Mutations in a minibinder against a Haloferula tetratricopeptide repeat protein

The binder covers a helical surface near the N terminus of a tetratricopeptide repeat protein from Haloferula, where leucines, alanines and a glycine lie between charged side chains. All structures and binding effects described here are computed predictions, not experimental measurements.

Target sequence: MNEQVAKQVLAVQGYVELGLLSDAEEELNSIDPNLDVAGMLRCDLYSRQSKWPEMRELAERLARQSPQNSQWWISWAYAVRRIESVDAAREILVEARESHPDEPIIVYNLACYASVSENYDEARELLDQAIALDAVCKEMAAKDDDLKPLFQE

Starting binder, 91 residues: MDEELLKELLEELAEKLEEELGSKYVVQILAAPSGDPDLYKVKIVVARVGDPGSLGSYVFELNKEKDEEDIEDEEEIEEIIEIVKEVIKEL

Backbone model:
């Protein structure tokens, strides 16, 4: 089972890289949905399919069941931004940050939300904090439409 | 080459890769349509067991008109194995 699940995970990831989302979903449907890796792959797949209500439902449930896993919070906020609002997504990540203060992606996404809300001083402070946690965030920010206002004036 | 033969050949390649790479790695080989109707796109995916961030891959194209001897050629298999070994060094 463990080895077979690993091969199934690889197949899902390989299909996603090939852009074959229907094949990725078919393979994912054969993986035990209670495994953390299955939840991770399902949220990623929902995101690529723009199935935001499905992603929100799954990620919220997983964040409540396993709040120590920061990725469920990140996925939950990601979906909520698309189906509700930036403010609703921000509230999710503000709560997540209390137990995940060193997760750079939470801080980075909060910077994005601040920028979109035109709170540019806050966005710059949050972005600096995210970069201090993980320098990759600097490269991400250079390409992120949400953060463009920070670099234009 | 028909789709069932392709599957059998790719499964054999995966088994040989797993033998060569050892139990520290898991391998999966996928076939997909290419942009060229005469070609299959073949993707080899490899990861270190127990390390979810260790994903590597190698993509090549396979001519649909080739017979099974071209795929089962020991020299071609060895070349693919060496390329995957280079991918693993980056994991």
């Amino acid at each position: 089972m463990n080895e077979q699940v690993a091969k199934q995970v690889l197949a899902v990831q390989g299909y996603v890289e090939l852009g074959l989302l229907s094949d990725a979903e078919e393979e994912l449907n054969s993986i035990d949905p209670n495994l953390d890796v299955a939840g991770m792959l399902r949220c990623d797949l929902y995101s690529r399919q723009s199935k935001w209500p499905e992603m929100r439902e799954l990620a919220e449930r997983l964040a409540r069941q396993s709040p120590q896993n920061s990725q469920w919070w990140i996925s939950w906020a990601y979906a909520v931004r698309r189906i509700e609002s930036v403010d609703a997504a921000r509230e999710i990540l503000v709560e997540a940050r209390e137990s995940h203060p060193d997760e750079p992606i939470i801080v980075y996404n909060l910077a994005c939300y601040a920028s979109v809300s035109e709170n540019y001083d806050e966005a710059r402070e949050l972005l600096d904090q995210a970069i201090a946690l993980d320098a990759v965030c600097k490269e991400m920010a250079a390409k992120d439409d949400d953060l463009k206002p920070l670099f234009q004036e | 080459m028909d789709e069932e033969l392709l599957k059998e050949l790719l499964e054999e390649l995966a088994e040989k890769l797993e033998e060569e790479l050892g139990s520290k790695y898991v391998v999966q080989i996928l076939a997909a349509p290419s942009g060229d109707p005469d070609l299959y796109k073949v993707k080899i995916v490899v990861a270190r067991v127990g390390d979810p961030g260790s994903l590597g891959s190698y993509v090549f194209e396979l001519n649909k008109e080739k017979d099974e001897e071209d795929i089962e050629d020991e020299e071609e298999i060895e070349e693919i194995i060496e390329i995957v070994k280079e991918v693993i060094k980056e994991l």

Initially, the binder's first strand lays Val26, Gln28, Leu30 and Ala32 along the target from Ala6 to Leu20. Its second strand contributes Lys41, Lys43 and Val45, and a loop adds Leu55. Salt bridges join binder Glu18 to target Lys7 and binder Lys43 to target Glu17. All mutations are in the binder, and each variant is compared with the parent sequence, the best design up to that point.

1. L17I+K41L+V45L makes predicted binding much stronger. On the second strand, Leu45 keeps valine's contact with target Leu10 and also reaches Gly14, plausibly filling the space that glycine leaves on a helix surface. Binder position 41 loses contact with target Leu18, while position 17, in the first helix, stays outside the interface. No mutation can be credited alone, and all three enter the parent sequence.

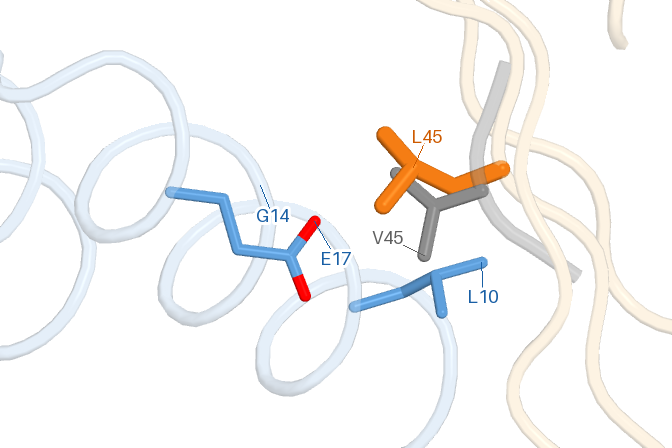
V45L beside target Leu10, Gly14 and Glu17, with the old side chain gray, the new one orange and target residues blue. In every panel, a dashed line is a polar contact in that particular model; the text counts only contacts that most of the models share.

2. With L30K+G53L, predicted binding is greatly improved. Lys30 lies against target Ala11, Gly14 and Tyr15 as leucine did, trading a Leu18 contact for a hydrogen bond to Tyr15. In the loop, Leu53 reaches target Val9, Gln13, Val37 and Met40, where glycine had no lasting contact, and neighboring binder Pro52 now meets target Ala6 and Val9. Covering this largely nonpolar patch may account for much of the gain, although the mutations are not separated. Both are carried forward.

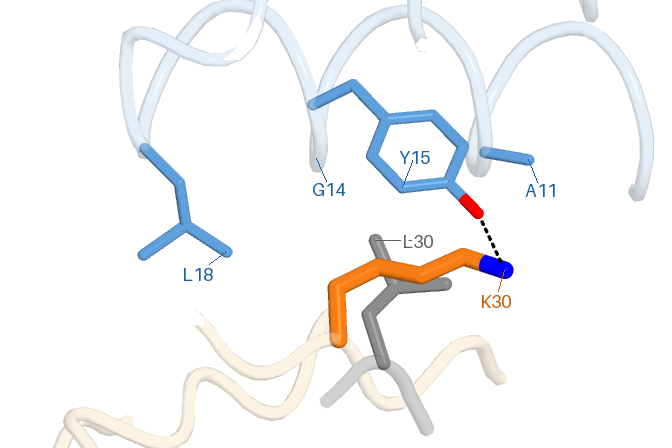
L30K with target Ala11, Gly14, Tyr15 and Leu18.

3. G50E+L55F is predicted to stabilize the complex. In the loop, Phe55 retains leucine's contacts with target Leu10 and Gln13 and extends to Glu17, while position 50 stays clear of the target. Binder Lys43 gains a hydrogen bond to the target Glu17 backbone and binder Ala47 meets target Leu10, though the hydrogen bond to target Tyr15 disappears. The broader aromatic side chain is a plausible source of the benefit. Both mutations join the parent sequence.

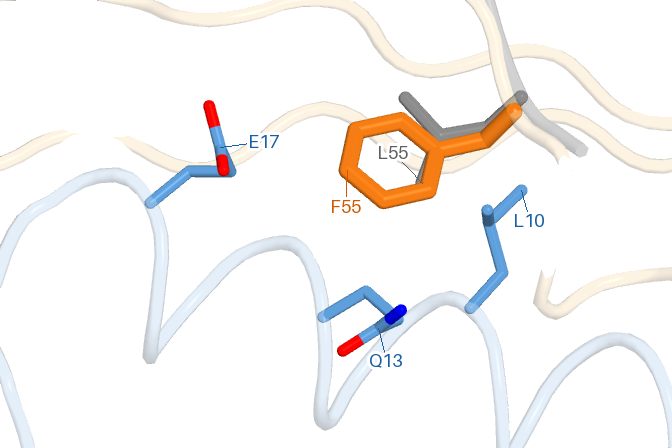
L55F with target Leu10, Gln13 and Glu17.

4. L41E+I71L leaves predicted binding essentially unchanged. Binder Glu41 touches target Leu18 as leucine did, perhaps through its methylene groups, and position 71 in the second helix has no persistent contact with either side chain. The parent sequence is retained.

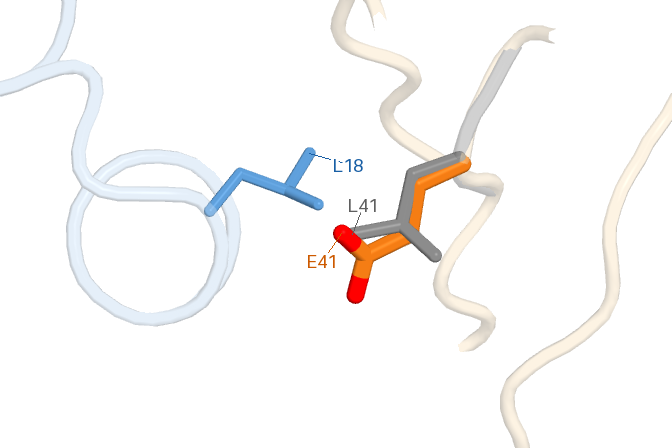
L41E beside target Leu18.

5. Predicted binding is much weaker with Q28K+L45P. Lys28 stays against target Leu10 and Ala11 but lacks glutamine's hydrogen bond to the Lys7 backbone. Pro45 keeps only target Leu10, giving up Gln13 and Gly14, and binder Lys43 loses its salt bridge. Proline has no backbone amide hydrogen and may also distort the strand. Neither mutation is kept.

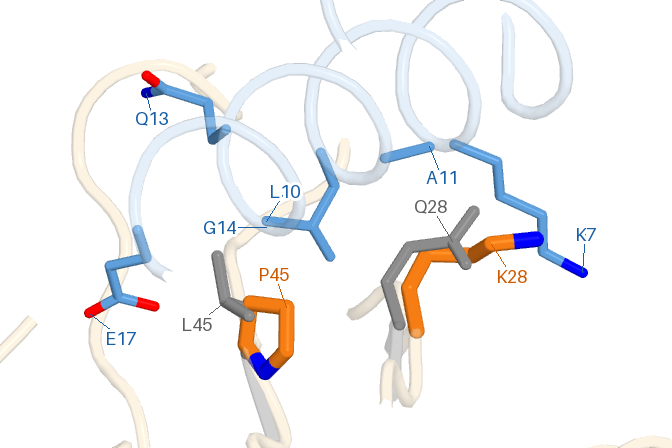
Q28K+L45P with target Lys7, Leu10, Ala11, Gln13, Gly14 and Glu17.

6. K30L+L53Y is expected to hurt binding. In the parent sequence, Leu53 sits among target Val9, Val37 and Leu41; tyrosine meets target Met40 and Leu41 but neither valine, suggesting that its larger, polar-tipped ring fits less well. The restored binder Leu30 exchanges target Ala11 for Leu18 and may share in the loss. The variant is set aside.

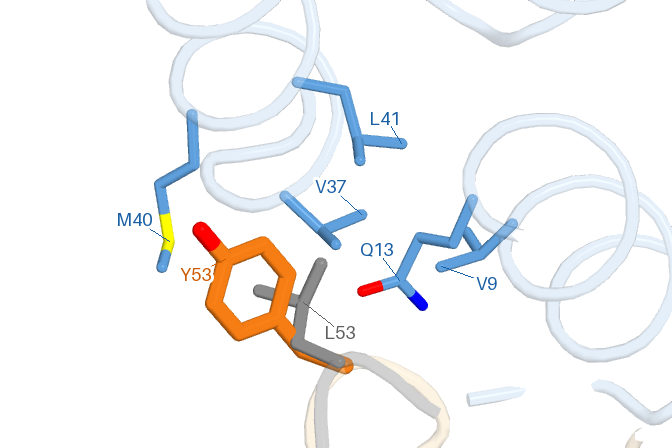
L53Y with target Val9, Gln13, Val37, Met40 and Leu41.

7. E18S+V26H reduces predicted binding. Ser18, in the first helix, loses the salt bridge and packing that glutamate made with target Lys7. His26 keeps target Ala6 and Lys7 but touches Glu3 in place of Leu10, giving up a nonpolar pairing. A new salt bridge from binder Glu15 to target Lys7 apparently does not make up for these losses, and the parent sequence stands.

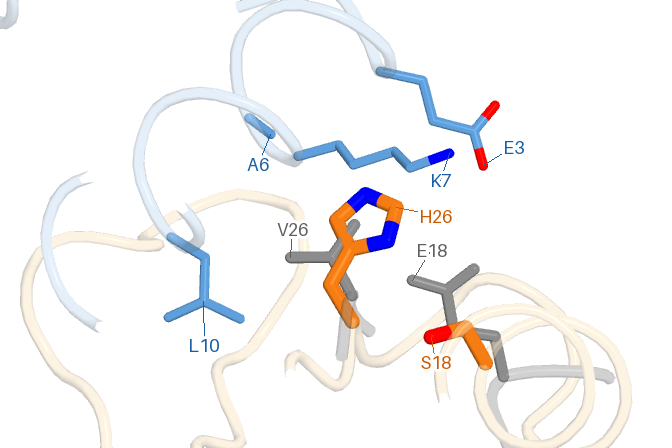
E18S+V26H with target Glu3, Ala6, Lys7 and Leu10.

8. For D2N+E68I, predicted binding is about the same. Position 2 in a loop and position 68 in the second helix make no lasting contact with the target before or after mutation, consistent with the neutral result. Neither mutation is adopted.

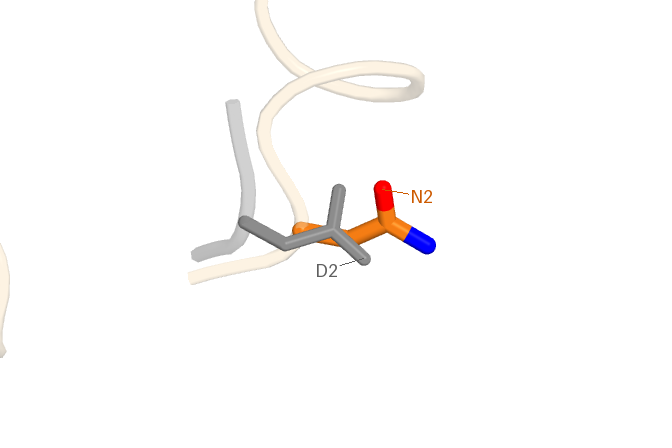
D2N, with no target residue near enough to be drawn.

9. A32L+L45K is predicted to destabilize the complex severely. Lys45 forms a salt bridge with target Glu17 but abandons Leu10, Gln13 and Gly14. Leu32, despite its greater size, loses alanine's contacts with target Leu18 and Leu20, and binder Gln28 no longer bonds to the target backbone. An added charge pair seems a poor exchange for close packing along the helix. Both mutations are discarded.

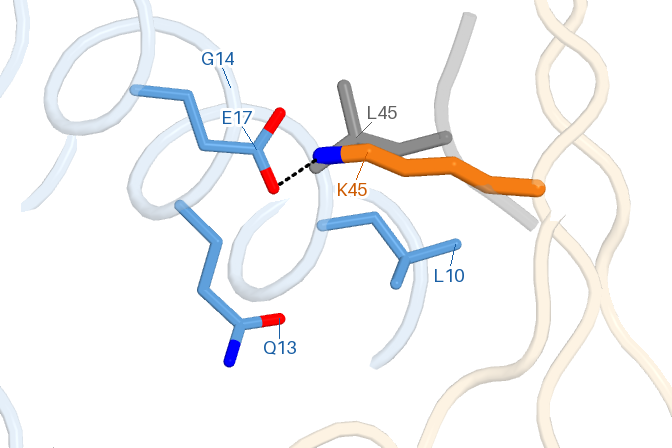
L45K with target Leu10, Gln13, Gly14 and Glu17.

10. With Q28E+A32L, predicted binding is weaker. Glu28 lies against target Lys7, Leu10 and Ala11, but the hydrogen bond to the Lys7 backbone is gone, presumably because a carboxylate cannot donate one as glutamine's amide can. Leu32 touches target Leu18 but no longer Leu20. Either mutation could be responsible, and neither is carried forward.

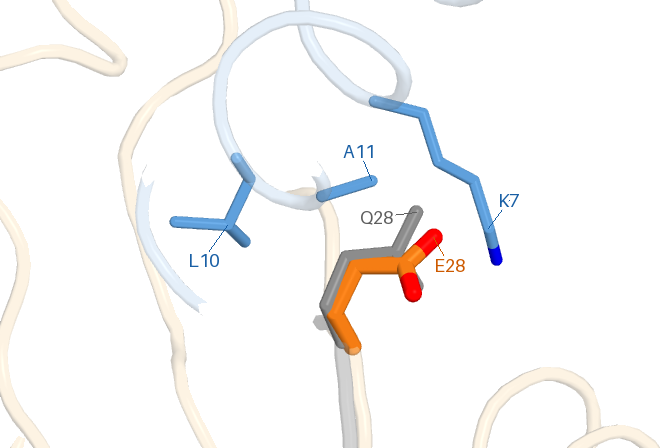
Q28E with target Lys7, Leu10 and Ala11.

11. K30I+K43T is expected neither to help nor to hurt. Ile30 covers target Gly14 and Tyr15, with Leu18 replacing Ala11. Thr43 gives up the salt bridge to target Glu17 but still forms a hydrogen bond with that residue, and binder Ser57 adds another. These polar contacts may compensate for the missing charge pair. The parent sequence stays as it is.

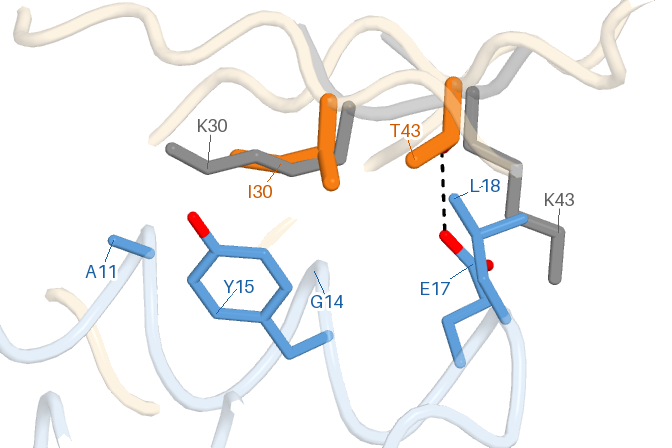
K30I+K43T with target Ala11, Gly14, Tyr15, Glu17 and Leu18.

12. Predicted binding is effectively unchanged by E15F+V46I. In the first helix, Glu15 only grazes target Lys7, and phenylalanine makes no persistent contact. Second-strand position 46 merely brushes target Leu10 as either valine or isoleucine. Binder Lys43 loses its hydrogen bond to the target backbone at no evident cost. The mutations are not retained.

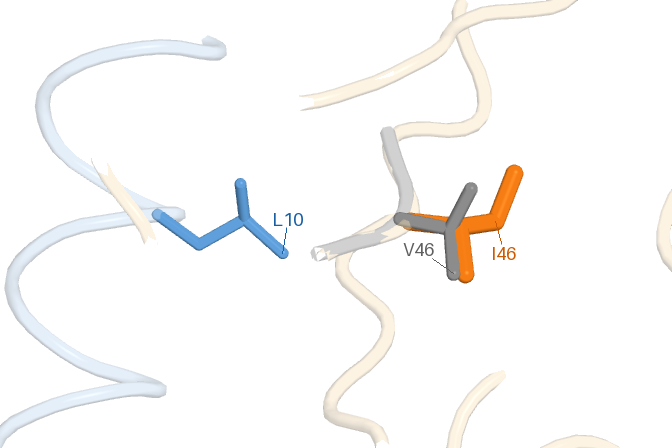
V46I near target Leu10.

13. E18L+K30Y sharply reduces predicted binding. Leu18 of the binder cannot form the salt bridge to target Lys7 and only skims Glu3. Tyr30 bonds to the target Ala11 backbone and touches Gly14, Tyr15 and Leu18, but binder Ala32 and Leu41 lose target Leu20 and Leu18, respectively. The bulky ring may displace its neighbors, compounding the loss of the charge pair. The variant is dropped.

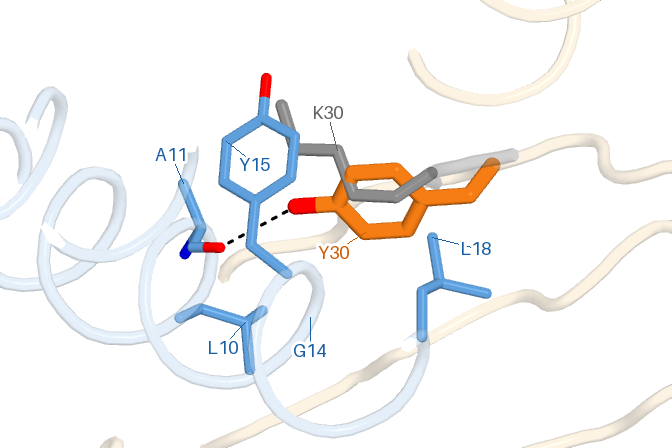
K30Y with target Leu10, Ala11, Gly14, Tyr15 and Leu18.

14. E50I+D67A has no appreciable effect on predicted binding. Both loop positions remain out of regular contact with the target, which also suggests that Glu50 contributes little to variant 3. The parent sequence is kept.

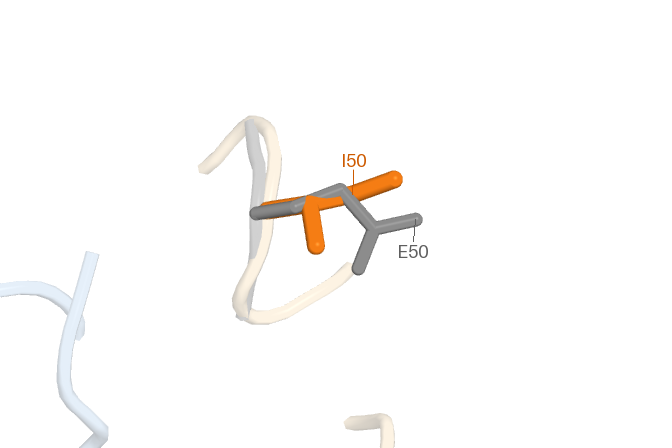
E50I, with no target residue near enough to be drawn.

15. E18L+L45D is predicted to destabilize the complex. The salt bridge to target Lys7 is again lost. Asp45 keeps target Leu10 but loses Gln13 and Gly14, and it places a negative charge near Glu17. Repulsion and poorer packing probably both contribute, though their effect cannot be separated from that of E18L. Neither mutation is kept.

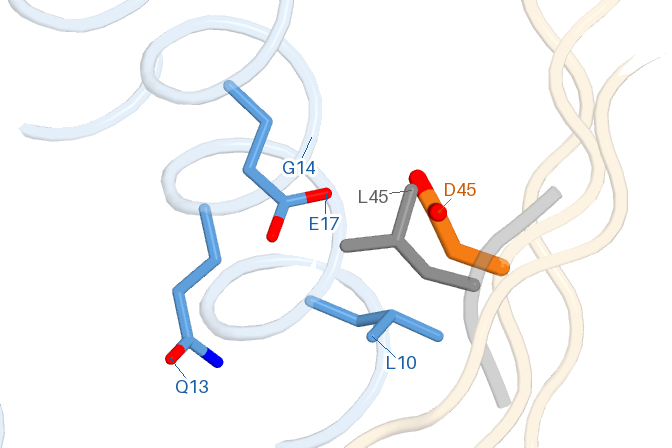
L45D with target Leu10, Gln13, Gly14 and Glu17.

The best design overall is variant 3, which carries L17I+L30K+K41L+V45L+G50E+G53L+L55F. Its predicted binding is much stronger than that of the starting binder, and its interface is modelled with confidence.

Final sequence: MDEELLKELLEELAEKIEEELGSKYVVQIKAAPSGDPDLYLVKILVARVEDPLSFGSYVFELNKEKDEEDIEDEEEIEEIIEIVKEVIKEL

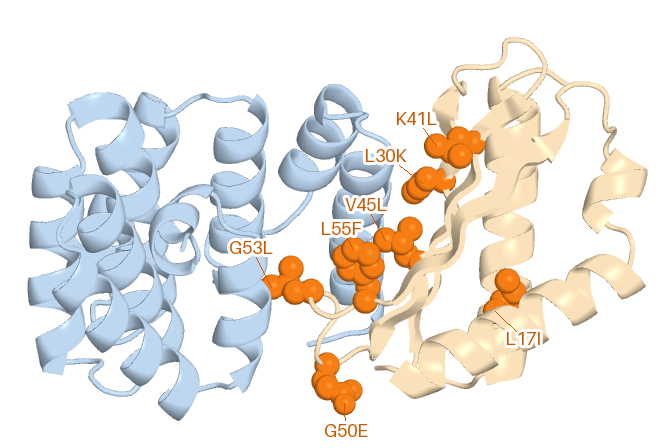
The final complex, with the target pale blue, the binder pale orange and side chains that differ from the start as orange spheres.

The predictions favor a binder that covers the nonpolar face of the target helix closely and supplies polar partners along its edges. Because every variant combines mutations, preferences at single positions remain inferences. The favored core has binder Leu45 over target Leu10 and Gly14, Val26 against target Ala6 and Leu10, and Phe55 across target Leu10, Gln13 and Glu17. An aliphatic side chain at binder position 53 extends coverage to target Val9, Val37 and Leu41, while a small one at 32 suits target Leu18 and Leu20.

Among polar contacts, the predictions favor an acid at binder position 18 for target Lys7, a glutamine at 28 for the backbone of the same residue, and a partner for target Glu17 at 43, either lysine or apparently threonine. Binder position 30 accommodates lysine or isoleucine, and 41 leucine or glutamate; variants confined to positions outside the interface make little difference. The binder substitutions to avoid, each seen only alongside weaker predicted binding, are proline or a charge at 45, a charge at 28, serine or leucine at 18, histidine at 26, leucine at 32, and tyrosine at 30 or 53.